Interviewer: A methionine on a target helix sits among the side chains of a 66-residue minibinder. The target is an NlpC/P60 domain-containing protein from Burkholderiaceae.

Its sequence is: MFFSIDLKRAVTTRFTRTLKRMIAVTIGTSLTIASISASADDSFTQRLVSKAMDLVGVKYRFGGTSPSTGLDCSGYVQYVFKSAGINLPRIASDMGRTGEAVGSGSMAPGDLVFFNTRGFANSHVGIYLGNSMFIHSPRSGRSVSVESLDIPYWKSRFNGARRVSGSSVNPNSFSGNAPQGM

The starting binder is: MRYPRYTREEFNRRMKEFVMQMLDFQQRNPGRQSRAERARFTREYSPLMRYQLYYQNREYERDYDR

Structure prediction before any mutation:
């Protein structure tokens, strides 16, 4: 049951072969560049999510900002995004005003997800993984873990999502020519 | 129904593999996933998801329903 998805290699091989033949027939190098740009964004998301998953088991610590001493909810998210060259605000509610708002039907892996756990909006934050799953540093006595948005506790407290991409990329690591439509 | 019993470390590793494979599939199939495709994908990872939902849900009921 834990074996890989059947389509991953077949899809990659077919796409690569089709692209190669199209290049040989046309001078459509610009079409190839557009495909490569989409793959570059996908690689960023993979690195972000991989880093987030590597921290599973790190203890929660109120005010915590380091894996070695512990992480609170926003400290965890801030640490993960910083490792990808994106500097986020320290406080969860400030993160709730960062990037672009995302509707629940449009959430994608790497989006920030927000909850009301302390009687006010956006008092808790995590990272969406897709398929109604998210990862976060939950509270004292617990560790970074994956949880479901379908659990009544989280479902009833959900405040919304934010997408932090393009506009928050570290200028020193990437070109400043990123599209403004993000 | 019986689920595999994982150590915490084994569960974490398998969960990362699942999440990364799910991400890879979504990236290779952008924009459109039929309800059947999403259901099939979820069913292939069903035991791991059920294990997590079962134990996480019971943990939160214990911690938050007191």
């Amino acid at each position: 049951m834990f074996f890989s998805i059947d389509l991953k290699r077949a899809v990659t091989t077919r796409f690569t072969r089709t692209l190669k033949r199209m290049i040989a027939v046309t001078i459509g190098t610009s079409l190839t560049i557009a495909s490569i740009s989409a793959s570059a964004d996908d690689s960023f998301t993979q690195r972000l999510v991989s880093k987030a998953m590597d921290l599973v088991g790190v203890k929660y610590r109120f005010g915590g900002t380091s894996p070695s001493t512990g992480l609170d909810c926003s400290g965890y998210v801030q640490y993960v995004f910083k490792s990808a060259g994106i500097n986020l605000p320290r406080i969860a509610s400030d993160m709730g005003r960062t990037g672009e708002a995302v509707g629940s039907g449009s959430m994608a892996p790497g989006d920030l997800v927000f909850f009301n756990t302390r009687g006010f909006a956006n008092s808790h934050v995590g990272i969406y993984l897709g398929n109604s799953m998210f990862i976060h540093s939950p509270r004292s006595g617990r560790s970074v873990s994956v949880e479901s948005l379908d659990i009544p506790y989280w479902k009833s407290r959900f405040n919304g999502a934010r997408r932090v991409s393009g506009s928050s990329v570290n200028p020193n690591s990437f070109s400043g020519n990123a599209p403004q439509g993000m | 129904m019986r689920y595999p019993r994982y150590t915490r470390e084994e569960f974490n590793r398998r969960m990362k593999e699942f999440v990364m494979q799910m991400l890879d599939f979504q990236q290779r199939n952008p924009g459109r996933q039929s309800r059947a495709e999403r259901a099939r994908f979820t069913r292939e990872y069903s035991p791991l998801m059920r294990y997590q939902l079962y134990y996480q849900n019971r943990e939160y009921e214990r911690d938050y329903d007191r």

How do they meet?

Designer: That methionine, target M53, touches M15, K16 and V19 on the binder's first helix, while the second helix runs past target V146 and E147. All structures and binding outcomes here are computed estimates, and none has been measured.

Interviewer: Is the binder variant with Y6→H and V19→S an improvement or a regression over the start?

Designer: A large predicted regression, with no reliable bound arrangement. Binder Y6, in a loop, has no lasting contact, whereas V19 rests against target M53 and L129. A small, polar serine probably suits that greasy patch poorly, though the pair doesn't isolate it.

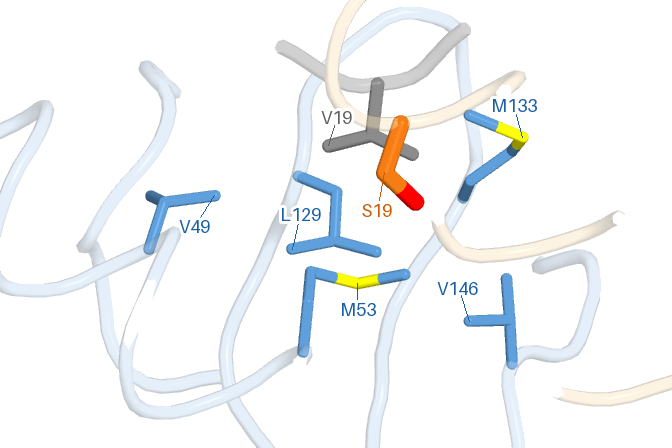
V19→S overlaid on the earlier pose near target M53 and L129, with the old side chain gray, the new one orange and target residues blue. The close-ups each come from a single predicted structure, whose polar contacts are dashed; the description keeps to bonds found in a majority of the models.

Interviewer: Do N12→Q and R14→Y, on the first helix, weaken or strengthen the association?

Designer: Neither, by prediction. Glutamine keeps asparagine's contact with target V56 and adds a hydrogen bond to its backbone as the binder shifts, for no clear gain. Binder position 14 stays unengaged. The start remains the running best.

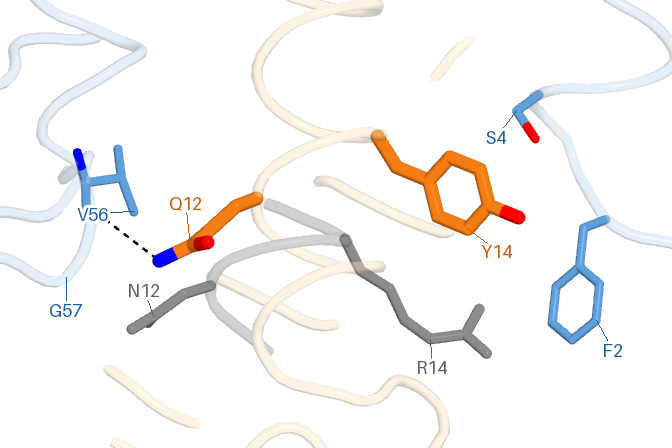
N12→Q and R14→Y, with target V56 and G57.

Interviewer: Is N12→R enhancing, neutral or detrimental for affinity?

Designer: Enhancing, in the prediction, and it becomes the running best. Arginine also touches target V56 and bonds to its backbone, while the binder shifts and its Q56 leaves target E147. Arginine's reach or charge may help near acidic target D54, since the glutamine variant makes that backbone bond without benefit.

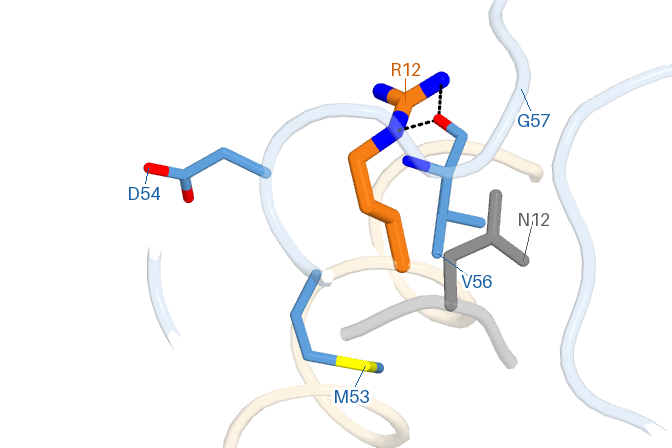
N12→R, with target M53, D54 and V56.

Interviewer: Does K16→Y improve on the running best or fall behind?

Designer: It is predicted to fall behind. Binder K16 hydrogen-bonds to target S50, lies along S50 and M53, and forms a salt bridge with target D54. Tyrosine keeps the hydrogen bond and the methionine contact but loses the charge pairing, a likely cost. Nearby packing also thins as the pose moves.

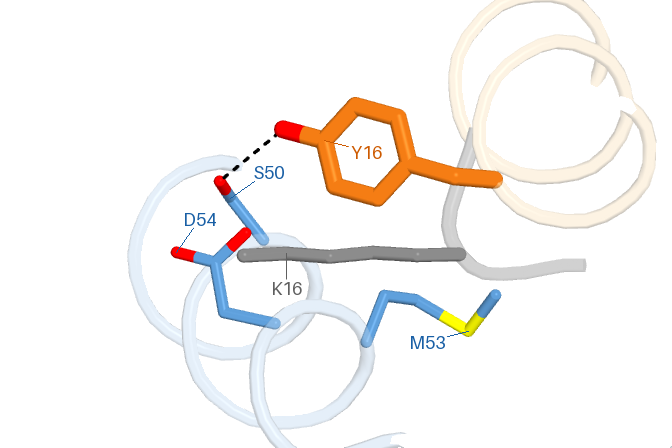
K16→Y, with target S50, M53 and D54.

Interviewer: Do F18→Y and L23→W strengthen or weaken the association?

Designer: They greatly weaken predicted binding, leaving no dependable pose. In the running best, F18 leans on target M133, and L23 nestles among target T45, Q46, V49 and P109. Tryptophan may be too bulky there, or tyrosine's hydroxyl unwelcome beside methionine.

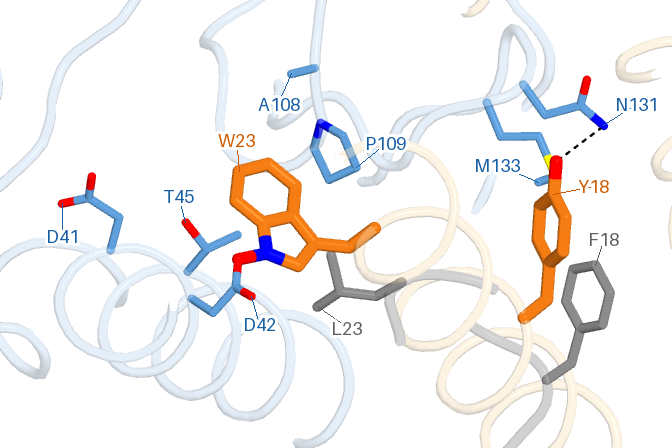
L23→W and F18→Y, with target T45, P109 and M133.

Interviewer: How would you classify the effect of V19→D on affinity?

Designer: Strongly detrimental, as modelled. No convincing complex emerges. Aspartate would bury a charge against target M53 and L129, where valine supplies hydrocarbon. Together with the serine variant, this suggests the position needs a nonpolar side chain.

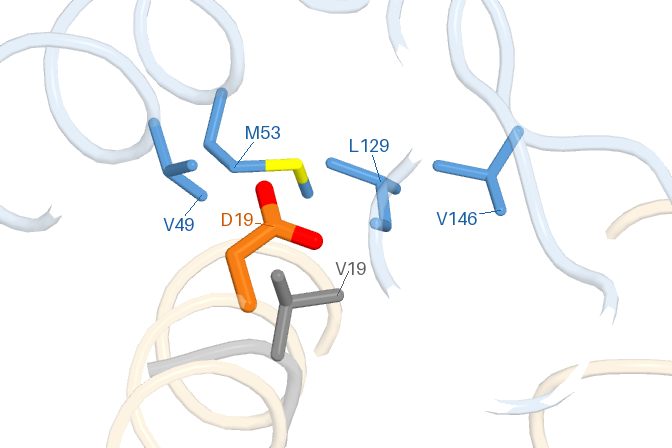
V19→D overlaid on the earlier pose, with target V49, M53, L129 and V146.

Interviewer: On the second helix, is Y60→I an improvement or a regression?

Designer: Neither; it is predicted to perform on par, so tyrosine stays. Binder Y60 touches target R142, I151, Y153 and W154, while isoleucine holds no lasting contact. That aromatic packing apparently contributes little.

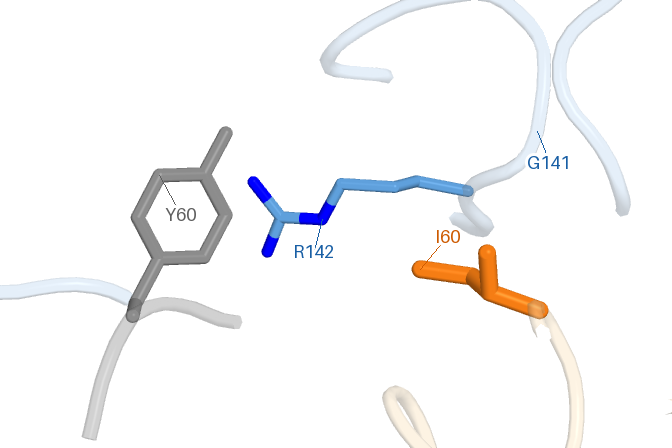
Y60→I near target G141 and R142, with the earlier binder overlaid on the new pose.

Interviewer: Do K16→E and F18→A weaken or strengthen binding?

Designer: They are expected to weaken it sharply. Glutamate still touches target M53 but puts a negative charge beside target D54, and alanine no longer reaches target M133. Repulsion and lost packing could both contribute, despite a new contact between binder Y45 and target N131.

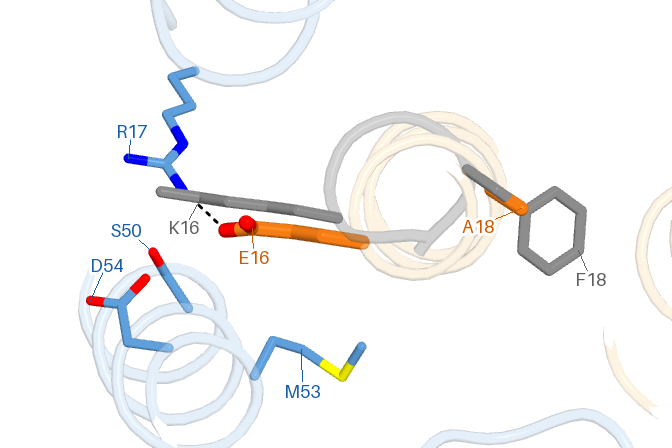
K16→E and F18→A near target S50, M53 and D54, with the earlier binder overlaid.

Interviewer: Is K16→V with M22→E enhancing, neutral or detrimental?

Designer: Very detrimental to computed affinity. Valine touches only target S50, without lysine's hydrogen bond or salt bridge. Binder M22 spans target L129, G130, N131 and M133, whereas glutamate meets target P109 and G130. The pose shifts and binder V19 loses target M53, so the damage may be widely shared.

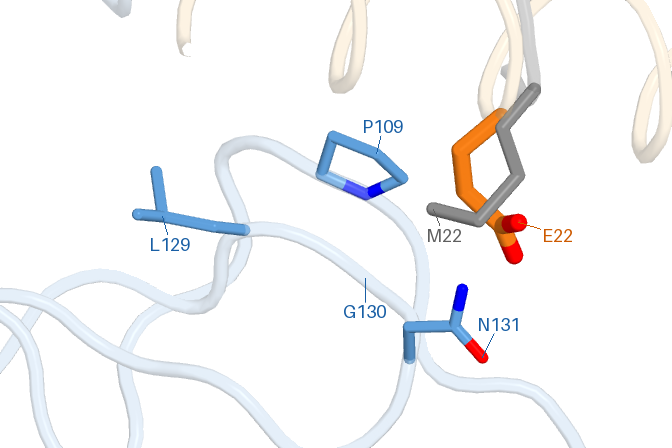
M22→E near target P109, L129, G130 and N131, with the earlier binder overlaid.

Interviewer: Is Q56→Y a step forward or back?

Designer: Neither, in predicted binding. Binder Q56 by now only grazes target R142, and tyrosine merely brushes target S143, so little seems at stake. The running best still carries only N12→R.

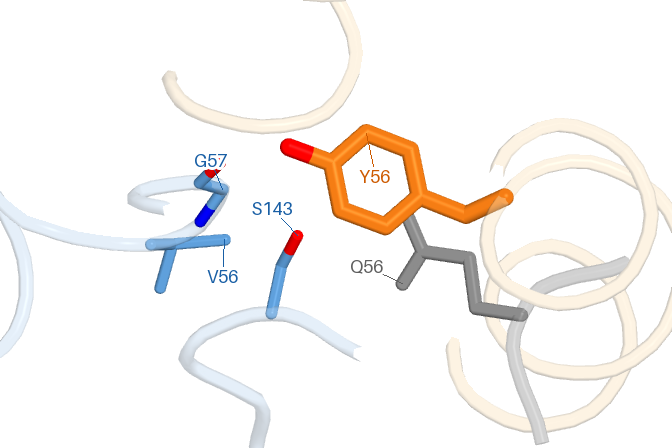
Q56→Y, with target V56, G57 and S143.

Interviewer: Do Q26→R and R62→F weaken or strengthen the association?

Designer: They strengthen the modelled association, and both carry forward. On the first helix, Q26 only skims the target, but arginine lies against target P109 and G130 and hydrogen-bonds to target N131. Binder loop residue Q33 also gains a bond to N131. Position 62, on the second helix, has no lasting contact either way. The contacts point toward the longer arginine, but neither replacement is tested alone.

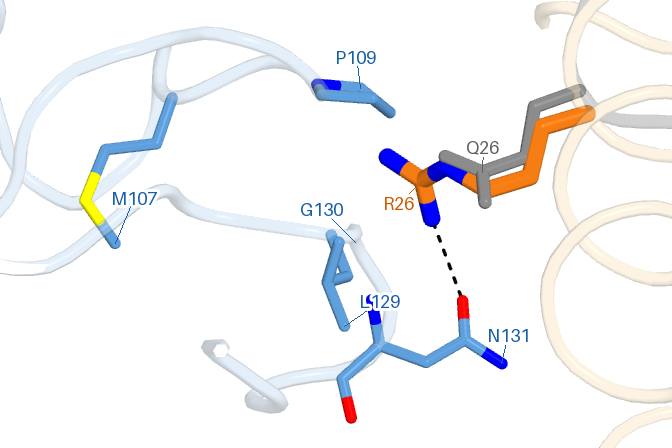
Q26→R, with target P109, G130 and N131.

Interviewer: How would you classify F25→L with E59→H?

Designer: Enhancing for predicted affinity, making this the running best. Binder position 25 has no steady contact before or after, and histidine gives up E59's salt bridge to target R139, so the local contacts don't explain it. The binder resettles, which may help: its second helix brings E37 into a hydrogen bond with target N131, and F41 against target N131 and M133.

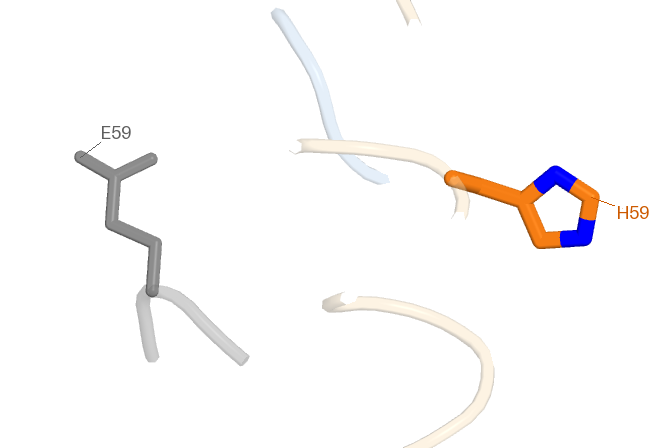
E59→H with the earlier binder overlaid and no target residue near enough to draw.

Interviewer: Is K16→R with Q52→M an improvement or a regression?

Designer: A predicted regression. Arginine keeps the salt bridge to target D54 and bonds to target S50. On the second helix, Q52 touches target S145 and hydrogen-bonds to the backbone of target V146; methionine, lacking the amide, only grazes that strand. Binder Q56 takes over the backbone bond as the pose shifts, apparently without making up the loss.

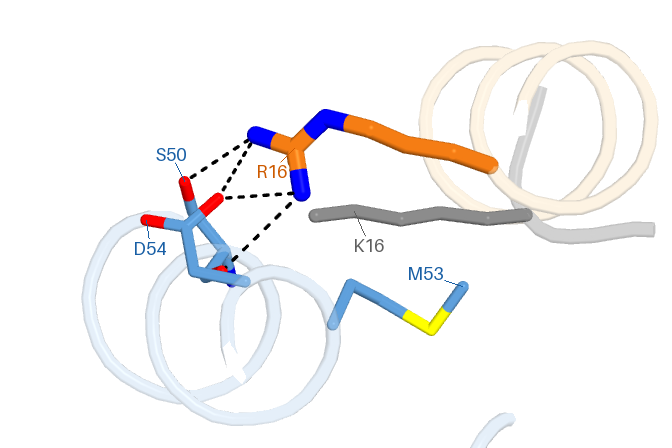
K16→R near target S50, M53 and D54, with the earlier binder overlaid.

Interviewer: Does K16→R alone weaken or strengthen binding?

Designer: It greatly weakens predicted binding. The salt bridge and hydrogen bond survive, so charge alone seems insufficient. Packing against target S50 goes, binder R12 leaves target D54, and binder E37 loses target N131. Arginine's broader tip may nudge the binder out of place.

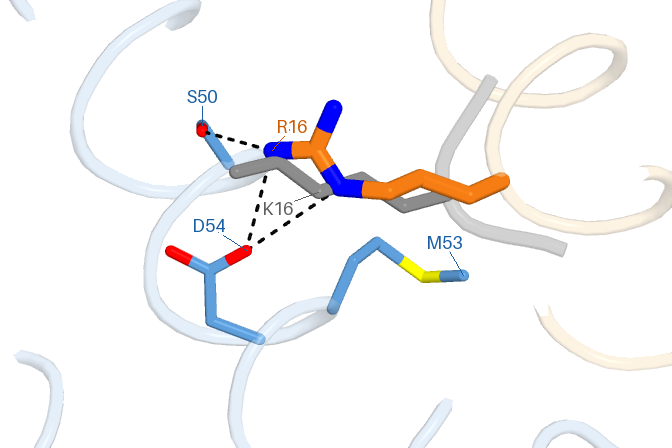
K16→R, with target S50, M53 and D54.

Interviewer: And is Q52→M alone enhancing, neutral or detrimental?

Designer: Strongly detrimental, by prediction. Methionine makes no lasting contact, and in the shifted pose binder Q33 and E37 both lose their bonds to target N131. Glutamine probably helps position the second helix. Each single replacement fares worse than the pair, which the contacts don't clearly explain.

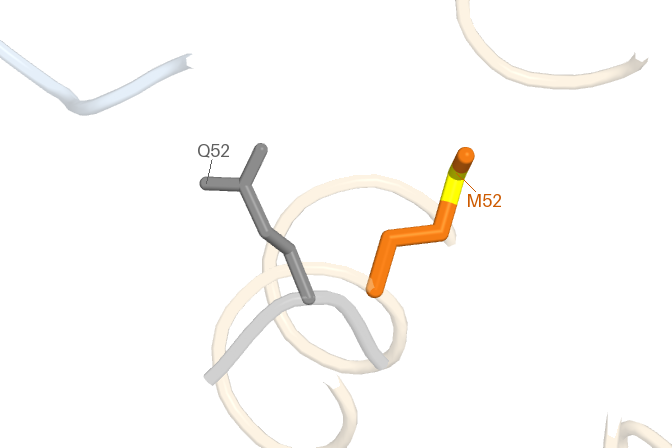
Q52→M with the earlier binder overlaid and no target residue near enough to draw.

Interviewer: Which design is best overall?

Designer: The one carrying N12→R, F25→L, Q26→R, E59→H and R62→F. It is predicted to bind far better than the start, with a confidently modelled interface.

Its sequence is: MRYPRYTREEFRRRMKEFVMQMLDLRQRNPGRQSRAERARFTREYSPLMRYQLYYQNRHYEFDYDR

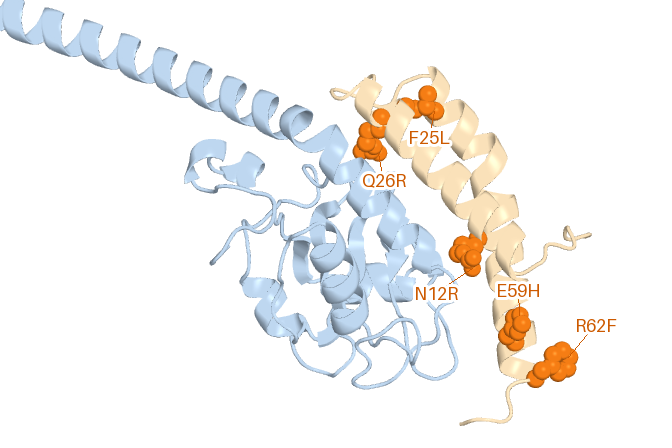
The final complex, with the target pale blue, the binder pale orange and side chains that differ from the start as orange spheres.

Interviewer: What does this target want from a binder?

Designer: The predictions favor a nonpolar helix face, with V19 against target M53 and L129. F18 on target M133 and L23 near target V49 probably belong too, though they are changed only in paired replacements. Beside that face, the predictions favor lysine at binder 16 for target S50 and D54, arginine at 12 by target V56, and glutamine at 52 for the backbone of target V146. Contacts around target P109 and N131 accompany further gains, while binder positions 56 and 60 tolerate the replacements tried. The things to avoid are polarity at binder 19, losing the amide at 52, and replacing lysine at 16, even with arginine.